The target is a bacterial DUF3718 domain-containing protein.

Target sequence: MKVILFLVISGISNGSDEAFNYQLQKEYTDTKECVQASIIMRKVLRAEDNLQARETDVFAHCEISKEGLNAEEYSQESNKIRRLEKFYTTTKW

Starting minibinder sequence: PTTTEITIRKRNGKTVTVRISPDKDVTVIDEDEDGDDRPMPIIIALAVLAAEGNERAAIALARRLRQ

The two are predicted to dock like this:
């Protein structure tokens, strides 16, 4: 099973005053690991001091690859992503 | 000791590769060749590796965030 972390970080560099947009995709085999990584990235990368930038926006989400899953399996794993995101967003960890 | 690479895509479609090696801290390879020494691709790469449990990356990330 493939789960893809999509990460997009944008903002304006304090050093160069230029706008930036960086994108990365990272493959995981475990949905929990992907969601945990996405939450860590949001927490670390959304602090403006951490990025030396202003007007920053951080997008980090996991998506299930449909490859090798039937519709019910895909729906169940997609729902798992939403439940895990809510859990880790509201729970100290 | 291994060398780790993370490739990051810009909106214009060009890439930045961050290479972390055991005998050097970090090398940035930017496809634009205008060679901006921006910390952002480095911070992103270190954060990804730290989230995956790379202790060296977590230490390097903490060091860079203190500047």
């Amino acid at each position: 099973m493939k789960v893809i972390l999509f990460l997009v970080i944008s903002g304006i560099s304090n050093g160069s005053d230029e706008a930036f947009n960086y994108q990365l995709q990272k493959e995981y085999t475990d949905t929990k690991e992907c969601v945990q990584a996405s939450i860590i990235m949001r927490k670390v990368l959304r602090a403006e001091d951490n990025l030396q930038a202003r007007e920053t926006d951080v997008f980090a989400h996991c998506e299930i690859s449909k490859e090798g899953l039937n519709a019910e399996e895909y729906s169940q794993e997609s729902n798992k992503i939403r439940r895990l995101e809510k859990f880790y967003t509201t729970t100290k960890w | 000791p291994t060398t780790t690479e993370i490739t990051i895509r810009k909106r214009n479609g060009k890439t930045v590769t961050v290479r972390i090696s055991p005998d050097k801290d970090v090398t940035v390879i930017d496809e634009d060749e205008d060679g901006d020494d921006r910390p952002m691709p480095i911070i992103i790469a270190l954060a990804v590796l730290a989230a995956e449990g790379n202790e060296r990356a977590a230490i390097a990330l903490a060091r860079r965030l203190r500047q």

All structures and changes in binding described here are computed predictions, not measurements.

## Variant 1: R38N and A47T

In the starting design, which is the first reference, loop residue R38 forms a salt bridge with target E18, and A47 in the first helix rests against target M41. Next to this reference, the R38N/A47T variant is predicted to bind far better. N38 hydrogen bonds to target Y22, T47 reaches target V44 and L45, and binder E52 gains a hydrogen bond to target Y28. Threonine may fill the space beside the target helix better than alanine, although neither substitution is tested alone. Both are carried forward.

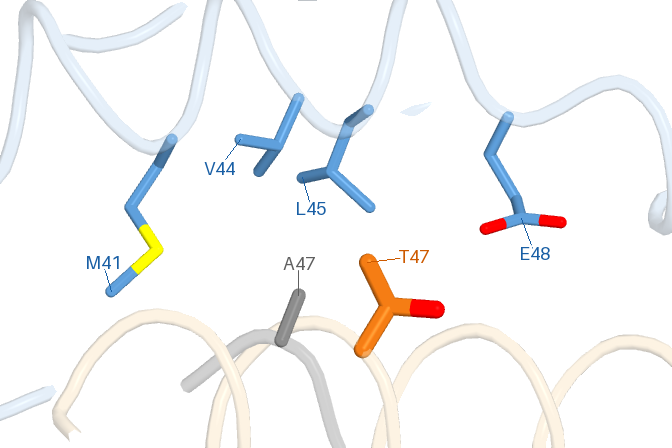
A47T beside target M41, V44, L45 and E48, with the old side chain in gray, the new in orange and target residues in blue. Only one of the repeated predictions is pictured each time, with dashes for its possible hydrogen bonds; some don't hold up in repeat predictions, and the text doesn't count them.

## Variant 2: N38E and E52L

Binder N38 hydrogen bonds to target Y22, while E52 pairs with target K26, hydrogen bonds to Y28 and touches M41. The predicted effect of N38E with E52L is to weaken binding greatly. No reliable binding geometry emerges. Leucine can make neither polar interaction of glutamate, which is a plausible cause, but the new charge at position 38 may contribute.

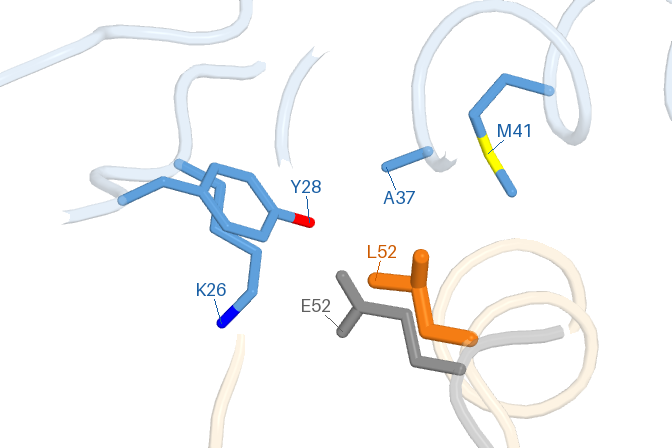
E52L with target K26, Y28, A37 and M41.

## Variant 3: T7M and E52L

E52L now accompanies T7M, at a position in the first strand that only grazes target Q23 and L24. For this variant, the computed affinity declines sharply. Again the binder cannot be placed with confidence. The shared substitution points to the loss of the glutamate's bonds to target K26 and Y28, without isolating it.

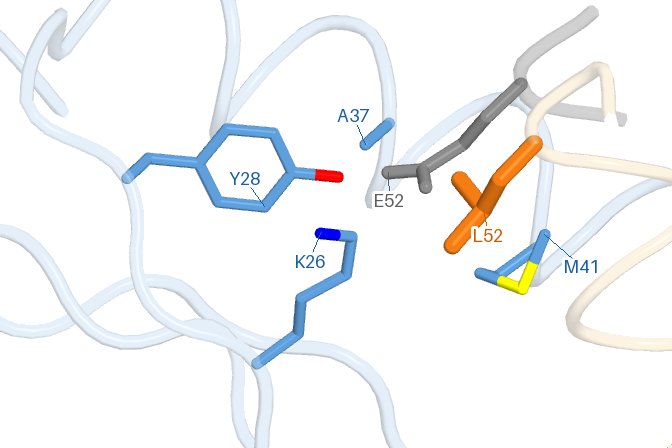
E52L among target K26, Y28, A37 and M41.

## Variant 4: P41L and L61H

Binder P41, early in the first helix, lies against target Y22, whereas L61 in the second helix has no persistent target contact. According to the structural model, P41L with L61H decreases binding. L41 still meets target Y22, but the binder shifts. Its D37 engages target Y22 and R54, while its N38, M40 and I43 lose contacts with target Y22, S13 and L51, respectively. A polar histidine might disturb the binder's own packing.

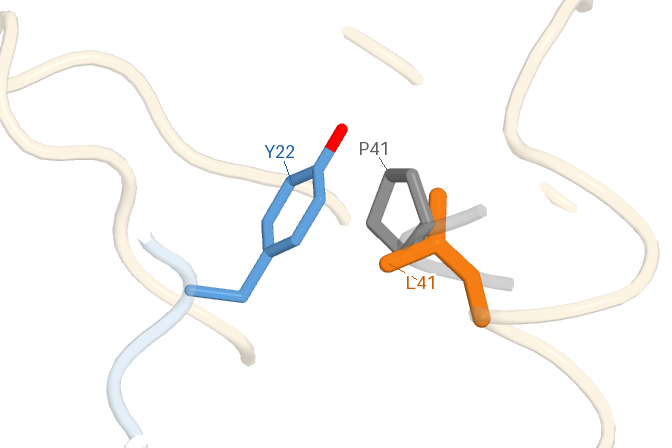
P41L beside target Y22.

## Variant 5: P41L

Here P41L alone replaces the proline that rests on target Y22. Compared with the reference, the variant is expected to bind about equally well, and it is not retained. Leucine preserves the contact with the tyrosine. The preceding loss therefore probably arises from L61H, alone or in combination.

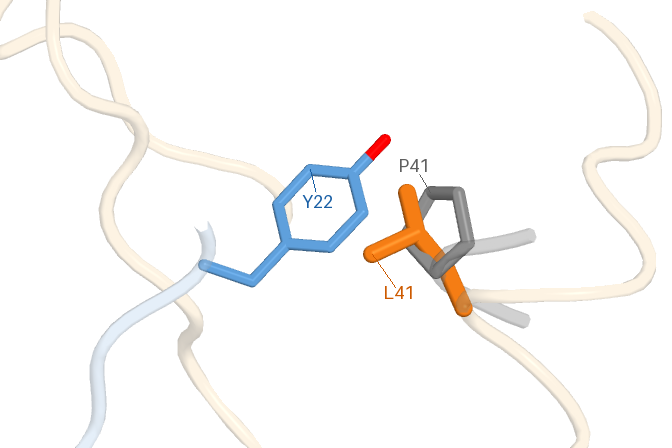
P41L and the neighboring target Y22.

## Variant 6: I43Y and E52Q

Binder I43 sits against target E48 and L51, and E52 bonds to target K26 and Y28. What I43Y and E52Q do to predicted binding is weaken it severely. The complex has no dependable arrangement. Glutamine is similar in size to glutamate but cannot form a salt bridge, so charge may matter at position 52, though the bulky tyrosine could also be responsible.

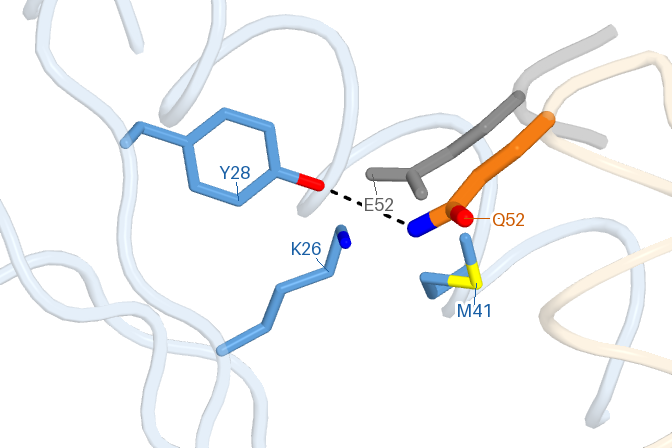
E52Q with target K26, Y28 and M41.

## Variant 7: R9Y and K10A

In the binder's first strand, R9 makes a backbone hydrogen bond with target Q23, and K10 lies along target Y22. With R9Y and K10A, the predicted affinity declines. Both contacts persist, and Y9 adds packing against target Q23. Alanine may cover the target tyrosine less fully than lysine's long chain, but the contacts do not clearly explain the loss.

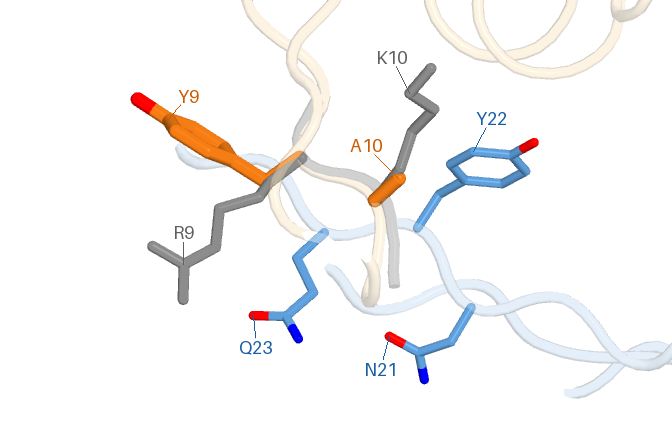
R9Y and K10A with target N21, Y22 and Q23.

## Variant 8: T4E

Binder T4, also in the first strand, makes no lasting contact with the target. In the model, T4E increases binding. The glutamate makes no lasting contact either, so any explanation, such as longer-range electrostatics or a steadier strand, is conjecture. This variant becomes the reference.

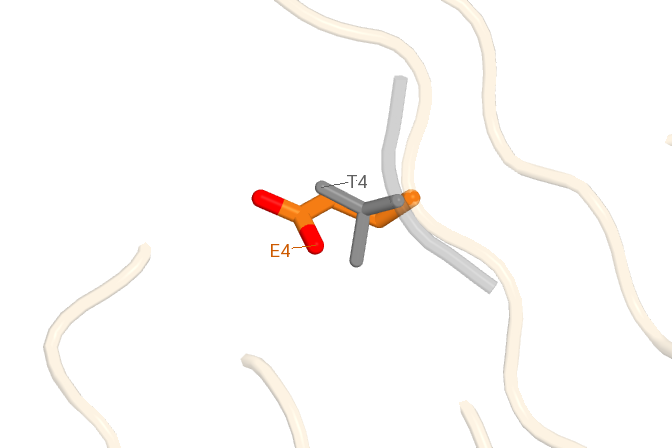
T4E, with no target residue close enough to be drawn.

## Variant 9: R11A and P39R

Binder loop residue R11 shares a backbone hydrogen bond with target N21, and P39, at the start of the first helix, has no steady partner on the target. Next to the reference, the R11A/P39R variant is predicted to bind better. A11 keeps the backbone bond and R39 lies against target Q52, although binder N38 loses its bond to target Y22. Arginine's reach may extend the interface, but the two effects cannot be separated. Both substitutions join the reference.

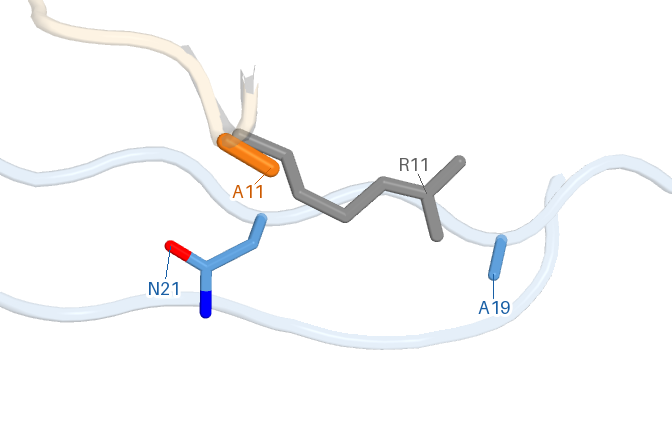
R11A near target A19 and N21.

## Variant 10: L61F

Binder L61 only brushes target V44. The modelled effect of L61F is to weaken binding greatly, even though phenylalanine now packs against that valine. The added contact does not account for the result. Taken with the histidine variant, it suggests that a rigid ring fits poorly here, perhaps because it disturbs the binder's helices.

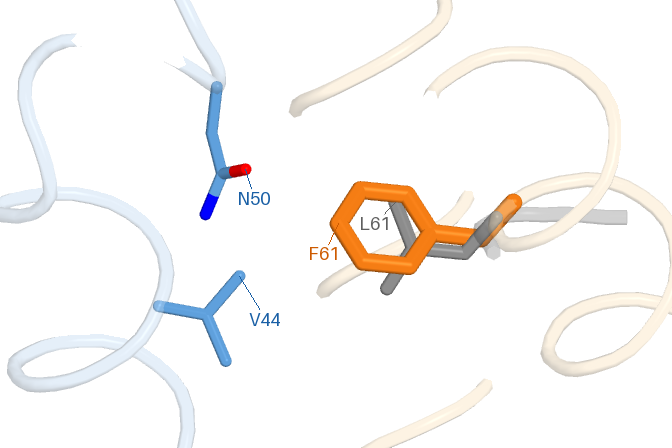
L61F with target V44 and N50.

## Variant 11: I8V and A11T

Binder I8 contacts target Y22, and A11 bonds to the backbone of target N21. For the I8V/A11T variant, the computed affinity falls steeply. V8 adds a contact with target L24, and T11 adds one with target F20 and a further bond to N21. However, binder T47 loses target M41 and V44, and V48 loses target K26. Gains along the strand may come at the cost of seating the helix.

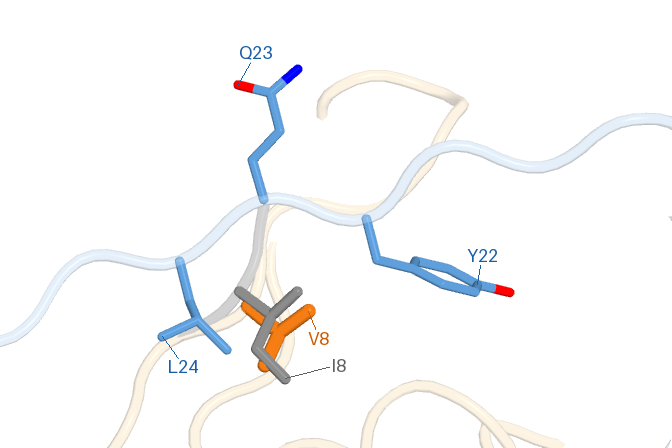
I8V beside target Y22, Q23 and L24.

## Variant 12: I43T

Binder I43 makes a hydrophobic contact with L51 in a target loop. According to the model, I43T decreases binding. Threonine gives up that leucine, instead touching target E48 and hydrogen bonding to Q52. The polar bond apparently does not repay the lost nonpolar packing.

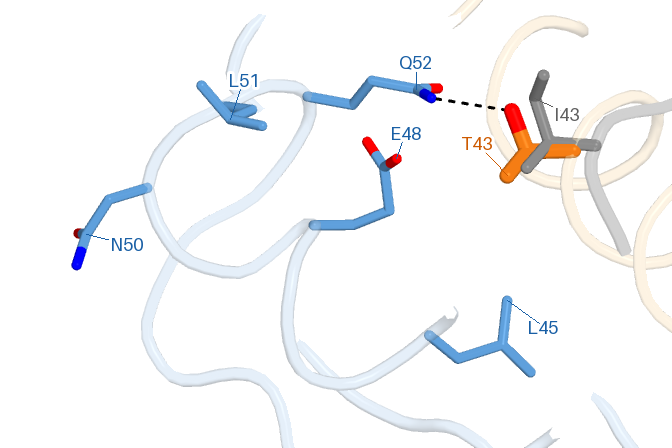
I43T with target L45, E48, N50, L51 and Q52.

## Variant 13: R39P and M40L

Binder R39 touches target Q52, while M40 nestles among target S13, F20, Y22 and L51. Relative to the reference, the R39P/M40L variant is expected to bind far worse. P39 still touches target Q52, but L40 no longer reaches target S13, and binder L65 moves from target N50 to E48. Branched leucine may suit this site less well than flexible methionine, though the reversal of P39R may also count.

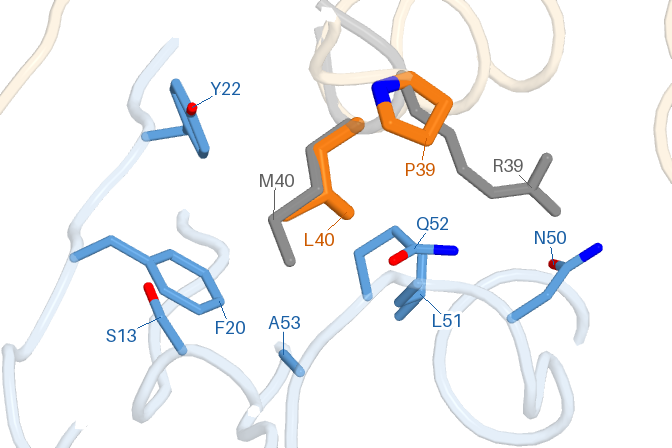
M40L and R39P with target S13, F20, Y22, L51 and Q52.

## Variant 14: I43R and Q67R

Binder I43 rests on target L51, and the terminal Q67 skims target Q52. Together, I43R and Q67R weaken predicted binding substantially. R43 packs against and hydrogen bonds to both target residues, while R67 has no stable contact. Further along the first helix, T47 loses target M41, and A51 loses target A37 and I40. Accommodating arginine at position 43 may pull that helix out of place.

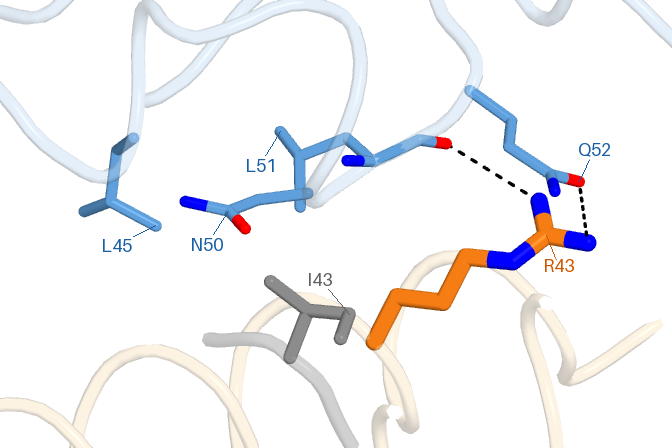
I43R with target L45, N50, L51 and Q52.

## Variant 15: R9L and A11L

Binder R9 and A11 form backbone hydrogen bonds with target Q23 and N21, respectively. For the R9L/A11L variant, the predicted affinity holds steady, and the reference is unchanged. Each leucine keeps the bond and adds packing on the same partner, which suggests that these positions contribute mainly through their backbones.

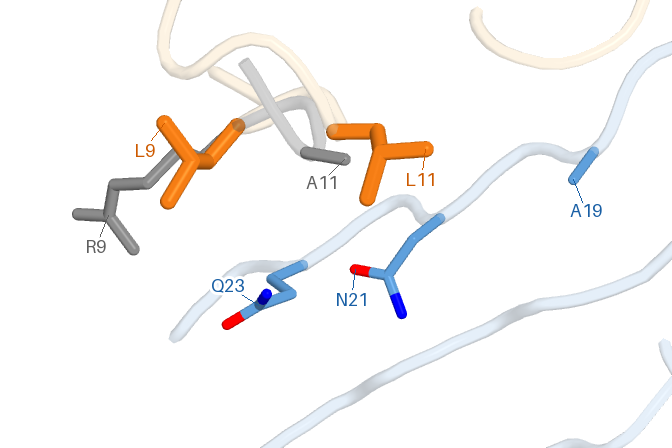
R9L and A11L with target A19, N21 and Q23.

## Variant 16: K10Q and I43Q

Binder K10 lies along target Y22, and I43 against target L51. The model indicates that K10Q with I43Q greatly decreases binding. Q10 maintains its contact, but Q43 scarcely reaches target N50 and L51, and binder M40 loses target S13. This fits a preference for aliphatic packing at position 43, without excluding a cost from K10Q.

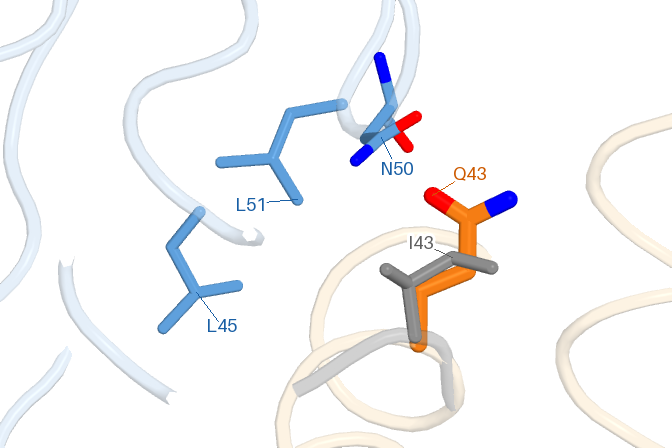
I43Q near target L45, N50 and L51.

## Variant 17: R39K and V48A

Binder R39 contacts target Q52, and V48 lies against target K26 and M41. Next to the reference, the R39K/V48A variant is predicted to bind worse. K39 has no steady contact, A48 retains only target M41, and binder A51 loses that methionine. Both side chains are shorter, and either could leave the interface less tightly packed.

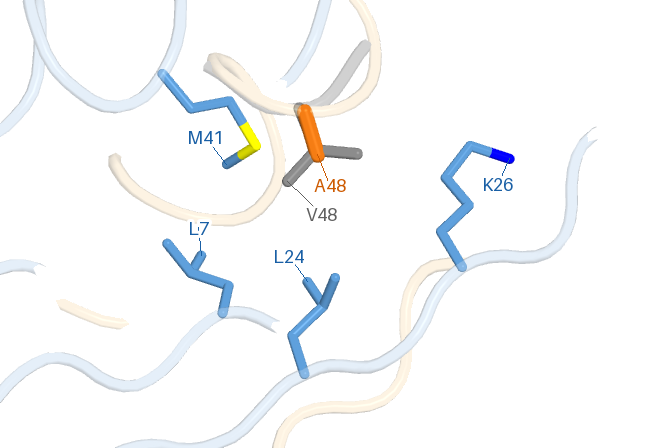
V48A with target L7, L24, K26 and M41.

## Variant 18: A11R and P41G

Binder A11 bonds to the backbone of target N21, and P41 rests on target Y22. The computed effect of A11R with P41G is to weaken binding markedly. R11 keeps the bond and adds packing on target N21, whereas G41 hardly meets the tyrosine. Since leucine is tolerated at position 41, glycine may supply too little surface or loosen the helix, though restoring R11 may share the cost.

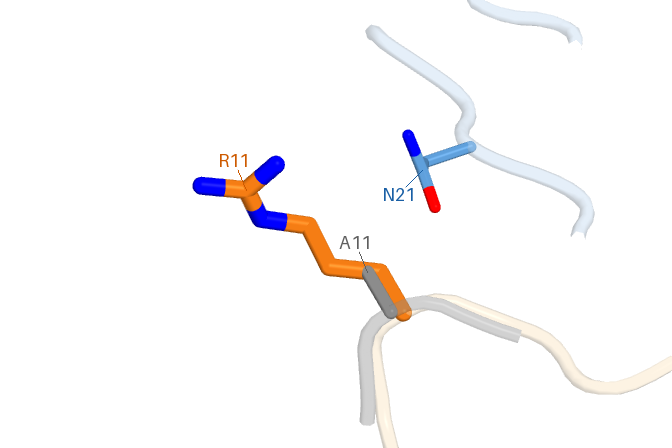
A11R beside target N21.

## Variant 19: T7A and M40K

Binder T7 grazes target Q23 and L24, and M40 sits among target S13, F20, Y22 and L51. With T7A and M40K, the predicted affinity is about the same, and neither is kept. A7 remains peripheral. K40 preserves methionine's contacts and hydrogen bonds to target S13 and the backbone of L51, so a long, flexible chain appears sufficient. Binder D36 also approaches target E18, and their repulsion may offset any gain.

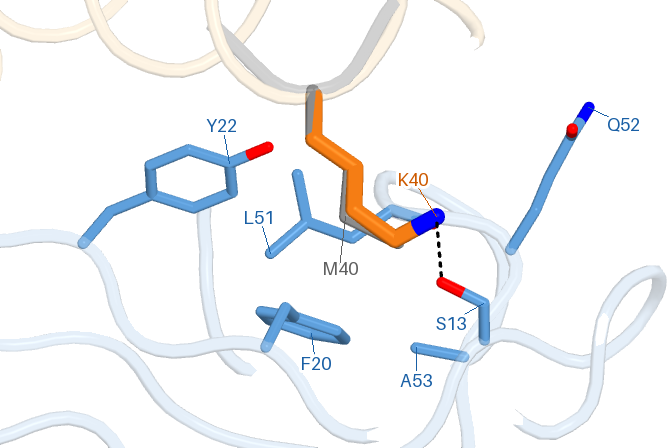
M40K with target S13, F20, Y22 and L51.

## The final design and the target's preferences

The best design is variant 9, which carries T4E, R11A, R38N, P39R and A47T. It is predicted to bind far better than the starting design, with a confidently modelled interface.

Final sequence: PTTEEITIRKANGKTVTVRISPDKDVTVIDEDEDGDDNRMPIIIALTVLAAEGNERAAIALARRLRQ

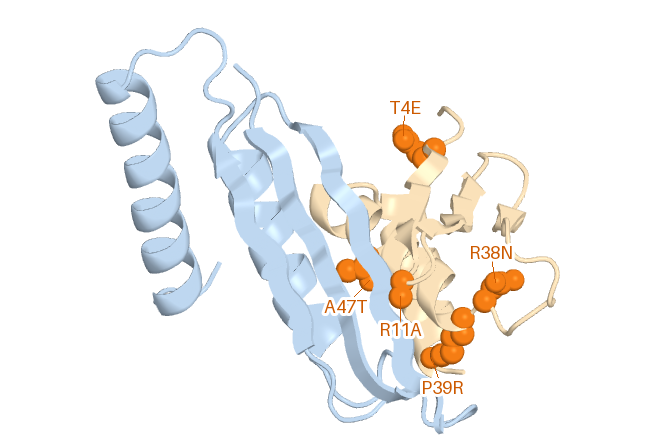
The final complex, with the target in pale blue, the binder in pale orange and side chains that differ from the start as orange spheres.

The predictions favor a binder that pairs a strand with the target while keeping its first helix closely seated. Binder positions 9 and 11 supply backbone bonds to target Q23 and N21 and tolerate some side-chain variation, while binder I8, K10, P41 and I44 surround target Y22. Along the helix, the favored side chains are long and unbranched at 40, proline or leucine at 41, and isoleucine at 43, facing target L51. Compact T47, V48 and A51 meet the target helix around M41, and glutamate at 52 engages target K26 and Y28. Binder E4 helps without a steady contact, while N38 with T47, and A11 with R39, are supported only as pairs.

The predictions disfavor a polar residue at binder position 43 and a ring at 61. On the less direct evidence of paired substitutions, they also argue against removing the charge at 52, placing leucine at 40, or shrinking positions 41 and 48. Added contacts are not enough in themselves, particularly when the first helix loses its packing elsewhere.